Side-chain edits in a nanobody designed against a Pseudomonas DUF2388 domain-containing protein

Target sequence: MITVDGMSDISGLKKRVYSVEEIEASRYYLASDGMLQAAYFTSALQRFRQESPDSELNDLAVAALISSQ

Starting nanobody (VHH) sequence: EVQLLESGGGEVQPGGSLRLSCAASGFTFSDYPMSWYRQAPGKQREWVSIILDSGSALYAESVKGRFTISRDNAKNTLYLQMSSLRAEDTAVYYCARLSLDYYSKYYGRLDKYWGQGTLVTVKP

Co-folded model of the target and the binder:
Amino acid sequence: MITVDGMSDISGLKKRVYSVEEIEASRYYLASDGMLQAAYFTSALQRFRQESPDSELNDLAVAALISSQ
Amino acid sequence: EVQLLESGGGEVQPGGSLRLSCAASGFTFSDYPMSWYRQAPGKQREWVSIILDSGSALYAESVKGRFTISRDNAKNTLYLQMSSLRAEDTAVYYCARLSLDYYSKYYGRLDKYWGQGTLVTVKP
């Protein structure tokens, strides 16, 4: 099982939790201190909030987590 | 077997300073974002700060400019330097290891592992 940024892994190879577009949008959101919110980040943020409703993280911290992948 | 042990809490006067520590074991510390949360009596737990594996840090607005998160990967230790403390900072402070759930790649669920907490009391 093989993956890379959108590809399959070798046995135990990690897979991306978010797409390259979502990660890049998260970096853009961070670099602008939240001033510029691309649609890919909006979609990523909505999914994060749906999956992790008890995170207590603000939107910038969520962007930081997504972008660190 | 992930273990997080907070220390450094205590009583301080308003305007005072404290440094919290969190000793981590059972995982590769340098690979994970780490965070501080706090819970005041009768309130919901709230996020305080995050430091990424890269060393980049962000803060909740209520503590920005007063608290500094840092990490020492050689010692497997997370820190929170608190200054200009106020009565509303009184809480049990928790260390947390954060990760996005690798097995739910299409959903990005946050996994959190908690320490036991350390009490910070800022006298009125």

The site on the DUF2388 protein centred on a largely hydrophobic surface formed by target Phe48, Leu57, Leu60, Ala61, Ala64 and Leu65. It was bordered by an acidic stretch, target Glu51 to Glu56, and a basic loop, target Lys14 to Val17. The binder approached it with its framework and all three complementarity-determining regions (CDRs). All structures and binding effects described here were computed, and none was measured.

Each mutant was built on and compared with the reference, the best design up to that point. Numbering is sequential along each chain rather than by an antibody scheme, and residues are the binder's unless assigned to the target.

1. In the Tyr102Ile/Tyr107Asp mutant, predicted recognition of the target was poorer than in the reference. These CDR3 tyrosines had rested against target Lys14 and Glu51, respectively, and the mutant could not be placed reliably. Losing both rings, and bringing a carboxylate towards a glutamate, offered a plausible explanation.

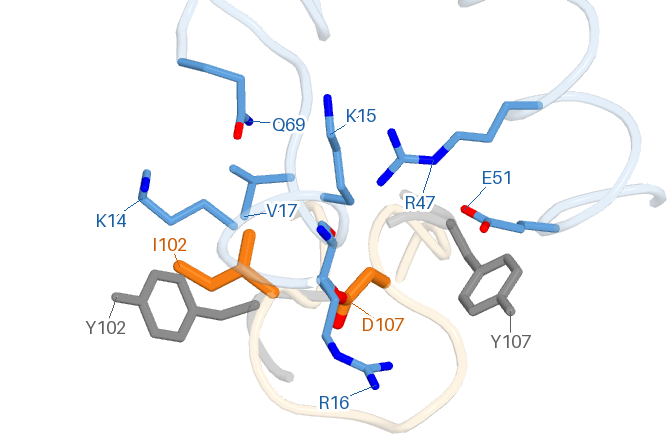
Tyr102Ile and Tyr107Asp are shown with old side chains in gray, new ones in orange and target residues, including Lys14 and Glu51, in blue. Each close-up shows one of several predicted models, with close polar atoms joined by dashes; a bond that most other predictions lack is treated as absent in the text.

2. The binder was changed by Lys105Ile, Tyr107Asp and Leu110Val, and modelled binding was impaired. Lys105 had only grazed the target, whereas Tyr107 had met target Glu51, and Leu110 had lain against target Phe48 and Ser55 while its backbone hydrogen-bonded to target Ser52. No dependable complex emerged, but the latter two positions seemed to have more to lose.

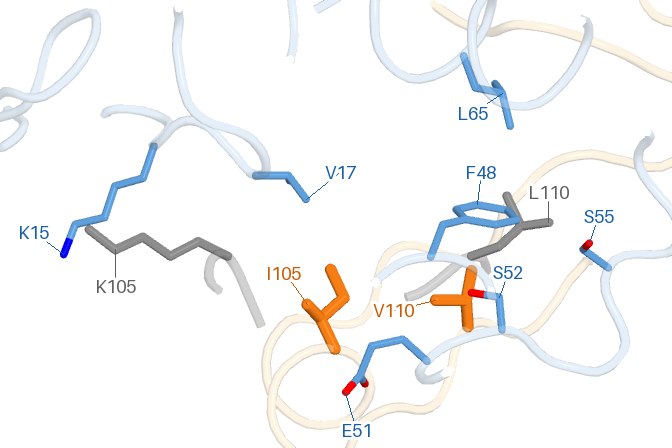
Leu110Val and Lys105Ile are overlaid on the reference pose, with target Val17, Phe48, Ser52 and Ser55.

3. Introducing Leu52Gly and Ser99Asp decreased the binder's predicted affinity. Leu52 in CDR2 had covered target Ala64 and Ser68, while Ser99 in CDR3 had made no lasting contact. The mutant's position was uncertain. Glycine presumably left that helical surface bare, although a cost from the aspartate could not be excluded.

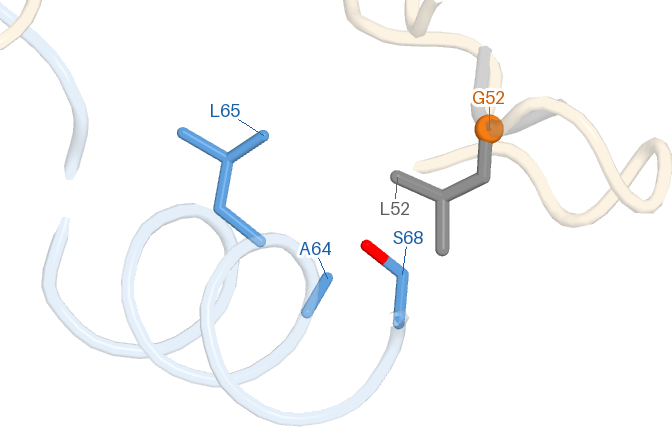
Leu52Gly is overlaid on the reference pose beside target Ala64, Leu65 and Ser68.

4. Carrying Leu58Arg and Lys105Gly, the binder was essentially unchanged in predicted binding. Leu58 in CDR2 had touched target Leu60 and Ala61; arginine lay against target Leu30 and Leu60 and hydrogen-bonded to the former's backbone. Gly105 made no steady contact. Gains at Ile50 and Tyr59 may have been offset by losses at Leu100 and Arg109, and the reference was retained.

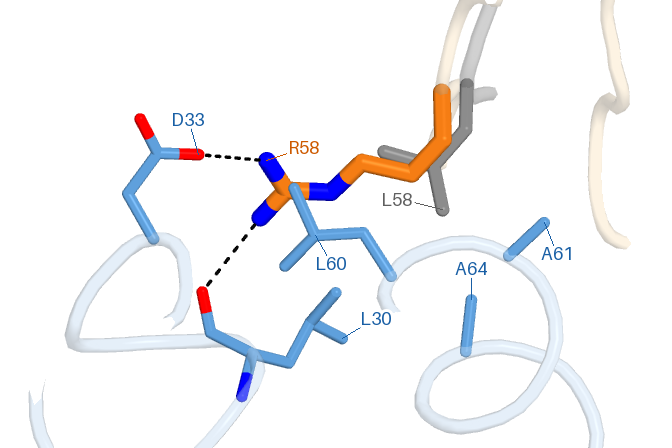
Leu58Arg is shown with target Leu30, Leu60 and Ala61.

5. In the Leu58Trp/Tyr106Gln mutant, predicted recognition was greatly improved over the reference. Trp58 lay against target Leu30 and Ala64, where leucine had met target Leu60 and Ala61, and Ile50 gained contact with target Ala61. Gln106 lost the tyrosine's backbone hydrogen bond to target Arg47. The broad indole probably suited this hydrophobic patch, although neither edit was tested alone. Both were carried forward in the new reference.

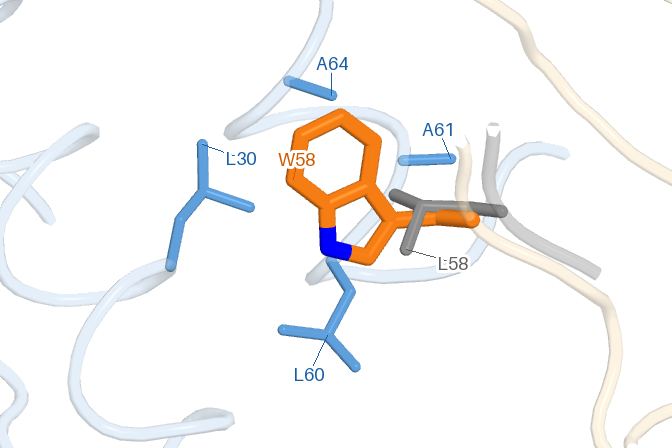
Leu58Trp is shown with target Leu30, Leu60, Ala61 and Ala64.

6. The binder was changed by Asp53Ser, Tyr102Leu and Tyr107Ser, and a large impairment of modelled binding followed. In the reference, Asp53 had skimmed target Ser68, Tyr102 had lain along target Lys15 and Arg16, and Tyr107 had met target Val17. The mutant found no convincing placement, perhaps because smaller side chains could not replace the rings against this loop.

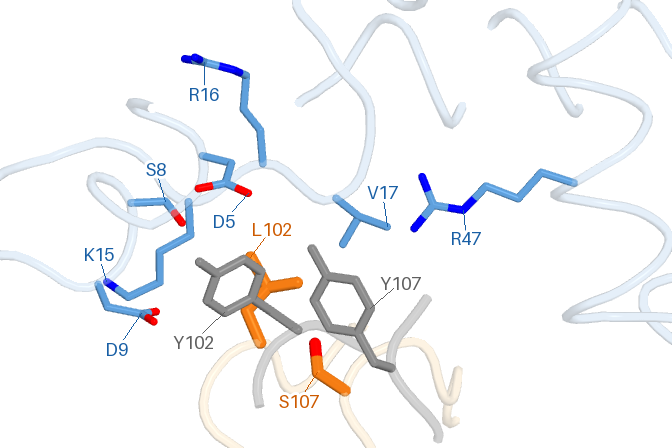
Tyr102Leu and Tyr107Ser are overlaid on the reference pose, with target Lys15, Arg16 and Val17.

7. Introducing Leu52Gln, Leu100Ser and Arg109Lys sharply decreased predicted affinity. Leu52 had covered target Ala64 and Ser68, Leu100 had sat among target Val17, Tyr18, Leu65 and Gln69, and Arg109 had formed a salt bridge with target Asp54. No reliable complex was obtained. Since lysine preserved the charge, the polar replacements of leucine were the likelier cause.

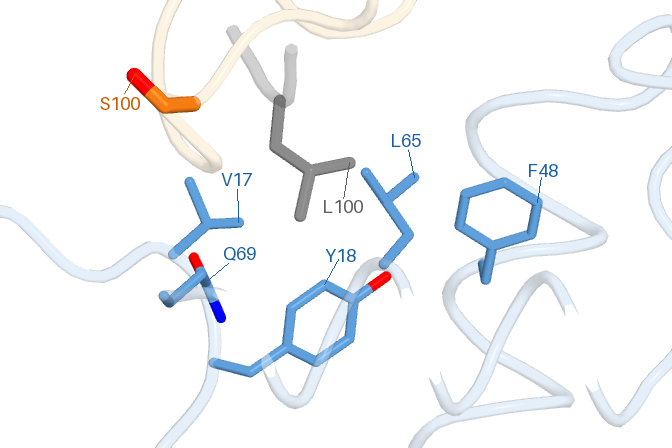
Leu100Ser is overlaid on the reference pose among target Val17, Tyr18, Phe48, Leu65 and Gln69.

8. Carrying Leu100Ile, Asp101Phe and Lys112Glu, the binder was improved in predicted binding. Ile100 kept target Leu65 and Gln69 but exchanged target Val17 and Tyr18 for target Phe48; Phe101 had no steady partner. Glu112 gave up a hydrogen bond to the backbone of target Asp54 and sat near the like-charged target Glu56. The binder shifted, however, so that Arg45 formed a salt bridge with that glutamate and Tyr37 traded its hydrogen bond to target Ser55 for packing against target Glu56 and Leu57. These framework gains may have outweighed the repulsion. All three edits entered the reference.

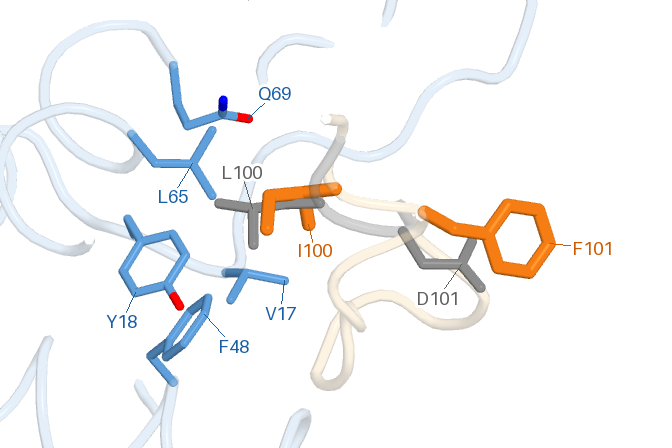
Leu100Ile and Asp101Phe are shown with target Val17, Phe48, Leu65 and Gln69.

9. In the Pro33Asp/Tyr103Leu mutant, predicted recognition was far poorer than in the reference. Pro33 in CDR1 had rested on target Leu65, and Tyr103 had hydrogen-bonded to target Glu51. The binding geometry became uncertain. A charge would be expected to sit badly against leucine, and the Leu103 side chain could donate no hydrogen bond.

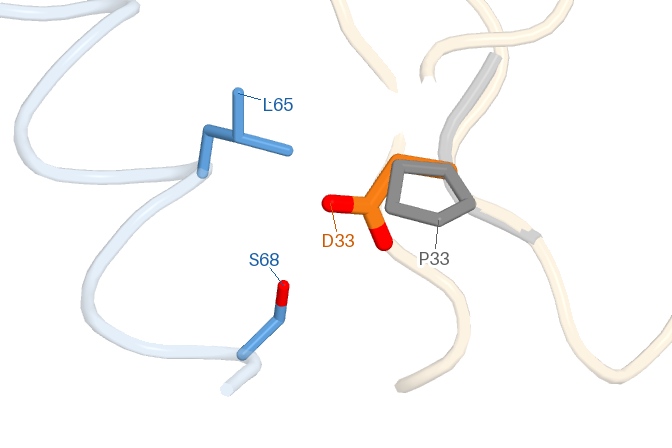
Pro33Asp is overlaid on the reference pose beside target Leu65 and Ser68.

10. The binder was changed by Pro33Leu and Tyr107Gly, and modelled binding was severely impaired. Leu33 kept target Leu65 and added target Ser68, but Gly107 scarcely reached target Glu51. The binder shifted, and Ile50 left target Ala64. Either the missing ring or the extra bulk at position 33 could have been responsible.

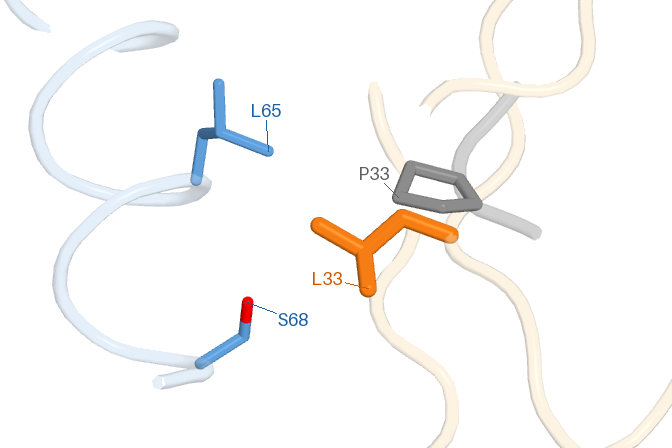
Pro33Leu is shown with target Leu65 and Ser68.

11. Introducing Tyr107Asn and Arg109Asp greatly decreased predicted affinity. Asn107 lost the packing against target Glu51, while position 109 remained peripheral but now brought negative charge to an acidic region. In the shifted complex, Phe101 and Tyr103 gained backbone hydrogen bonds to the target's basic loop, which apparently did not compensate for Leu110 leaving target Phe48 and Tyr37 leaving target Leu57.

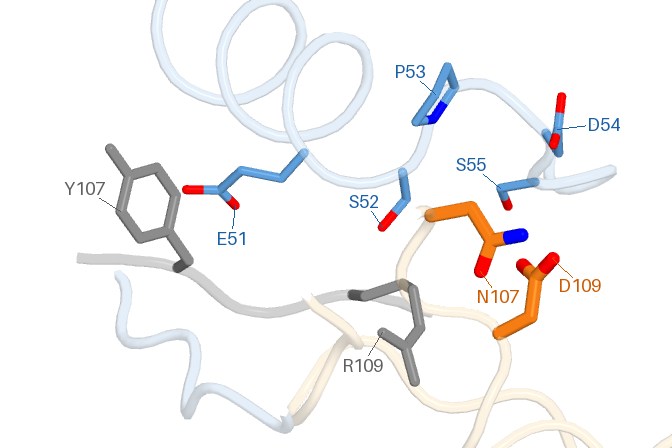
Arg109Asp and Tyr107Asn are shown with target Glu51, Asp54 and Ser55, the reference overlaid on the new pose.

12. Carrying Leu98Val, Arg109Leu and Leu110Ala, the binder was strongly impaired in predicted binding. As the complex rearranged, position 98 moved from target Leu57 to target Leu65, and Leu109 met target Asp54. Ala110 retained neither the packing against target Phe48 nor the backbone hydrogen bond to target Ser52, suggesting that alanine was too short to anchor this part of CDR3.

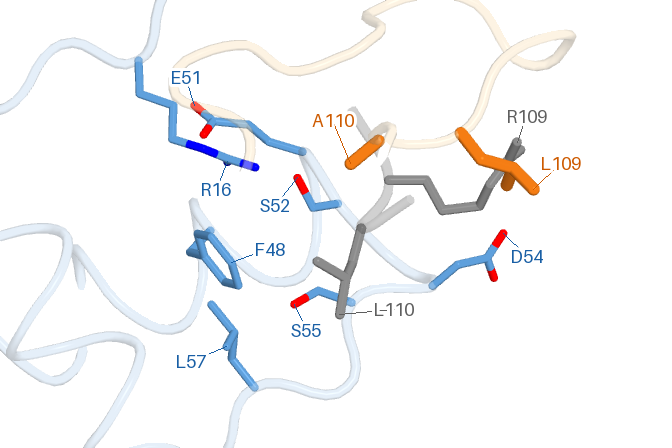
Leu110Ala and Arg109Leu are shown with target Phe48, Ser52 and Asp54.

13. In the Ile50Met/Tyr102Met/Gln106Glu mutant, predicted recognition was much poorer than in the reference. Met50 kept target Ala61 but lost target Ala64, Met102 lost target Lys14, and Glu106 lacked the backbone hydrogen bond to target Arg47 that Gln106 made in the current reference. The binder also shifted, gaining contacts at Trp47, Trp58 and Tyr59 but breaking the Arg45 salt bridge. Flexible methionines may have supported the interface less well.

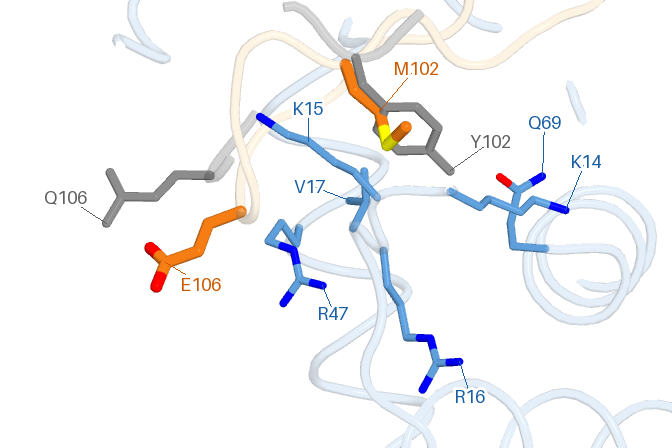
Tyr102Met and Gln106Glu are shown with target Lys14, Lys15, Val17 and Arg47.

14. The binder was changed by Gln106Leu, Tyr107Asp and Leu110Thr, and a large loss of modelled binding followed. Leu106 no longer hydrogen-bonded to target Arg47, Asp107 left target Glu51, and Thr110 left target Phe48 and Ser52. With this stretch of CDR3 apparently released, the binder adopted a position that brought Glu61 near the like-charged target Asp33.

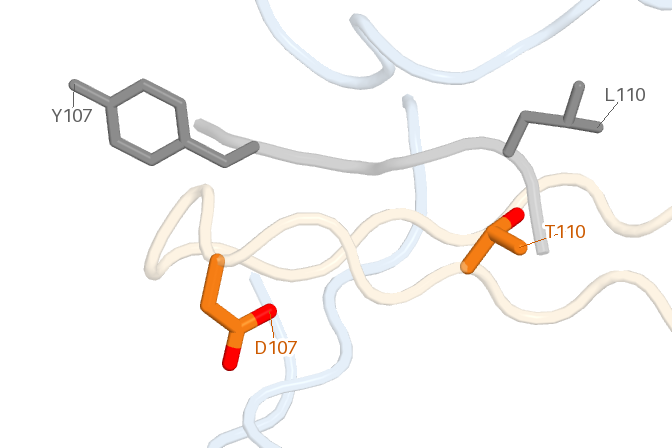
Leu110Thr and Tyr107Asp are shown with the reference overlaid on the new pose and no target residue near enough to draw.

15. Introducing Leu52Phe, Leu98Tyr and Lys105Asp sharply lowered predicted affinity. Leu52 had fitted against target Ala64 and Ser68, Leu98 had met target Leu57, and Lys105 had brushed target Arg16 and Val17. The mutant could not be positioned with confidence, so crowding by the two aromatic rings remained only a possible explanation.

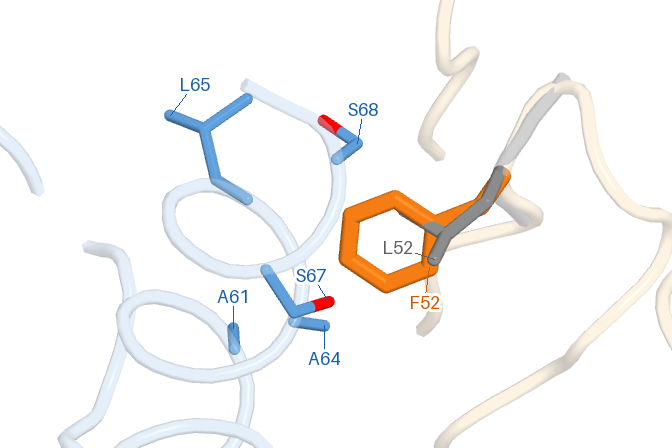
Leu52Phe is overlaid on the reference pose beside target Ala64, Leu65 and Ser68.

16. Carrying Ser35Asn and Leu52Ile, the binder was greatly impaired in predicted binding. Asn35 lost the serine's slight contact with target Leu57, and Ile52 kept target Ser68 but not target Ala64. Pro33 slid from target Leu65 to target Ser68, and the Arg45 salt bridge broke. Altered branching at position 52 or added bulk at position 35 may have displaced the binder.

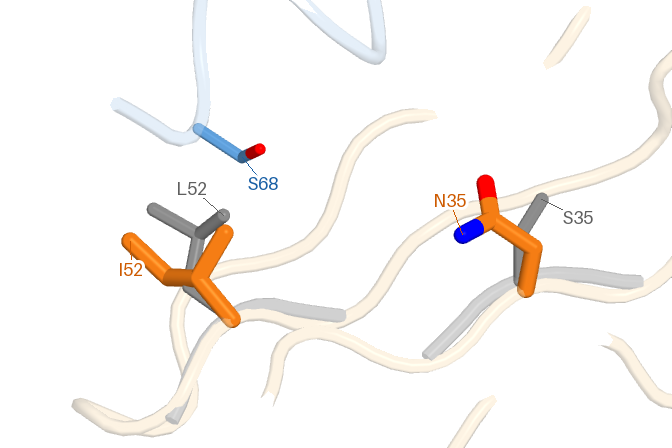
Leu52Ile and Ser35Asn are shown with target Ser68, the reference overlaid on the new pose.

17. In the Tyr102Trp/Tyr103Lys mutant, predicted recognition fell far below that of the reference. Tyr102 had spanned target Lys14, Lys15 and Val17, whereas the larger tryptophan met only target Lys15. Lys103 did not replace the hydrogen bond to target Glu51 despite its complementary charge, and Lys64 lost its salt bridge with target Asp33. Fit appeared to matter more than size or charge alone.

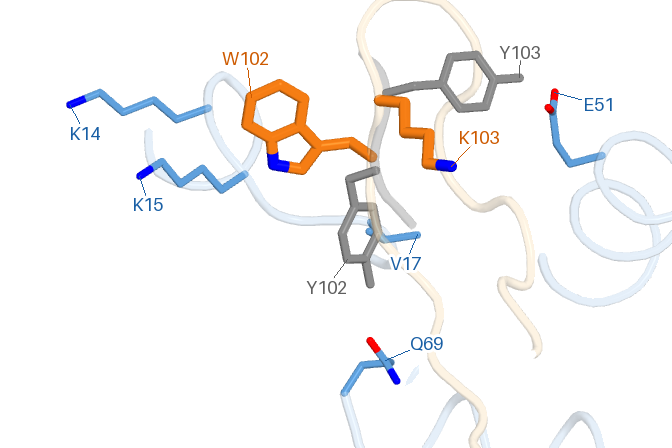
Tyr102Trp and Tyr103Lys are shown with target Lys14, Lys15, Val17 and Glu51.

18. The binder was changed by Leu52Gln, Tyr103Met and Tyr107Lys, and modelled binding was heavily impaired. Gln52 replaced packing with a hydrogen bond to the backbone of target Ala64. Both CDR3 positions left target Glu51, Met103 settling against target Gly12 and Leu13 and Lys107 grazing target Asp54. The shift drew Trp47, Trp58 and Ile100 away from target Leu57, Leu60 and Leu65, respectively, probably costing more than the new contacts returned.

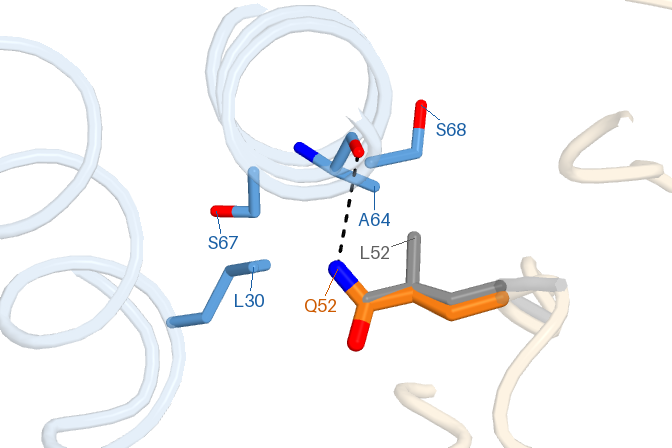
Leu52Gln is shown with target Ala64, Ser67 and Ser68, the reference overlaid on the new pose.

The best design overall was mutant 8, which combined Leu58Trp, Leu100Ile, Asp101Phe, Tyr106Gln and Lys112Glu. It was predicted to bind far better than the starting nanobody, and its interface was modelled with confidence.

Final sequence: EVQLLESGGGEVQPGGSLRLSCAASGFTFSDYPMSWYRQAPGKQREWVSIILDSGSAWYAESVKGRFTISRDNAKNTLYLQMSSLRAEDTAVYYCARLSIFYYSKQYGRLDEYWGQGTLVTVKP

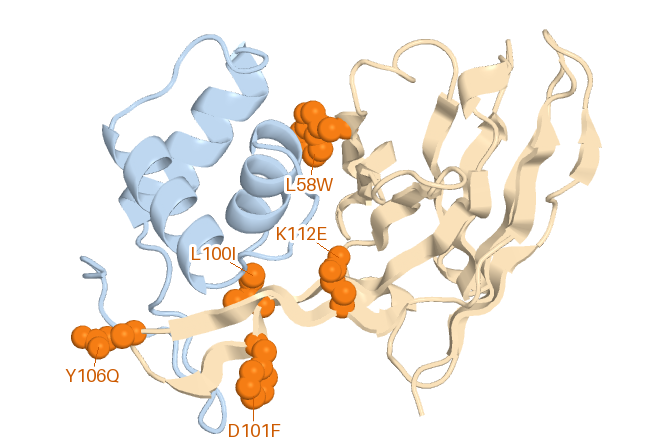
The final complex is shown with the target in pale blue, the binder in pale orange and side chains that differ from the start as orange spheres.

Taken together, the predictions favored hydrophobic coverage of the target's last helix and its surroundings. This meant a broad aromatic at position 58 against target Leu30, Leu60 and Ala64, aliphatic side chains at positions 50, 52, 98 and 100, and a compact proline at position 33. Framework Tyr37 and Trp47 extended the surface over target Leu57, while Arg45 and Lys64 paired with target Glu56 and Asp33. In CDR3, the models preferred leucine at position 110 against target Phe48, tyrosine at position 102 along the basic loop, and tyrosines at positions 103 and 107 beside target Glu51.

The predictions disfavored replacing those tyrosines, shortening Leu110, altering the shape of Leu52, or placing polar side chains at hydrophobic contacts. Added negative charge near the target's acidic stretch generally accompanied losses, although Glu112 was tolerated. Because every mutant carried several edits, these preferences were inferences from combinations, best supported at positions 52, 102, 103, 107 and 110, where varied replacements all accompanied poorer predicted binding.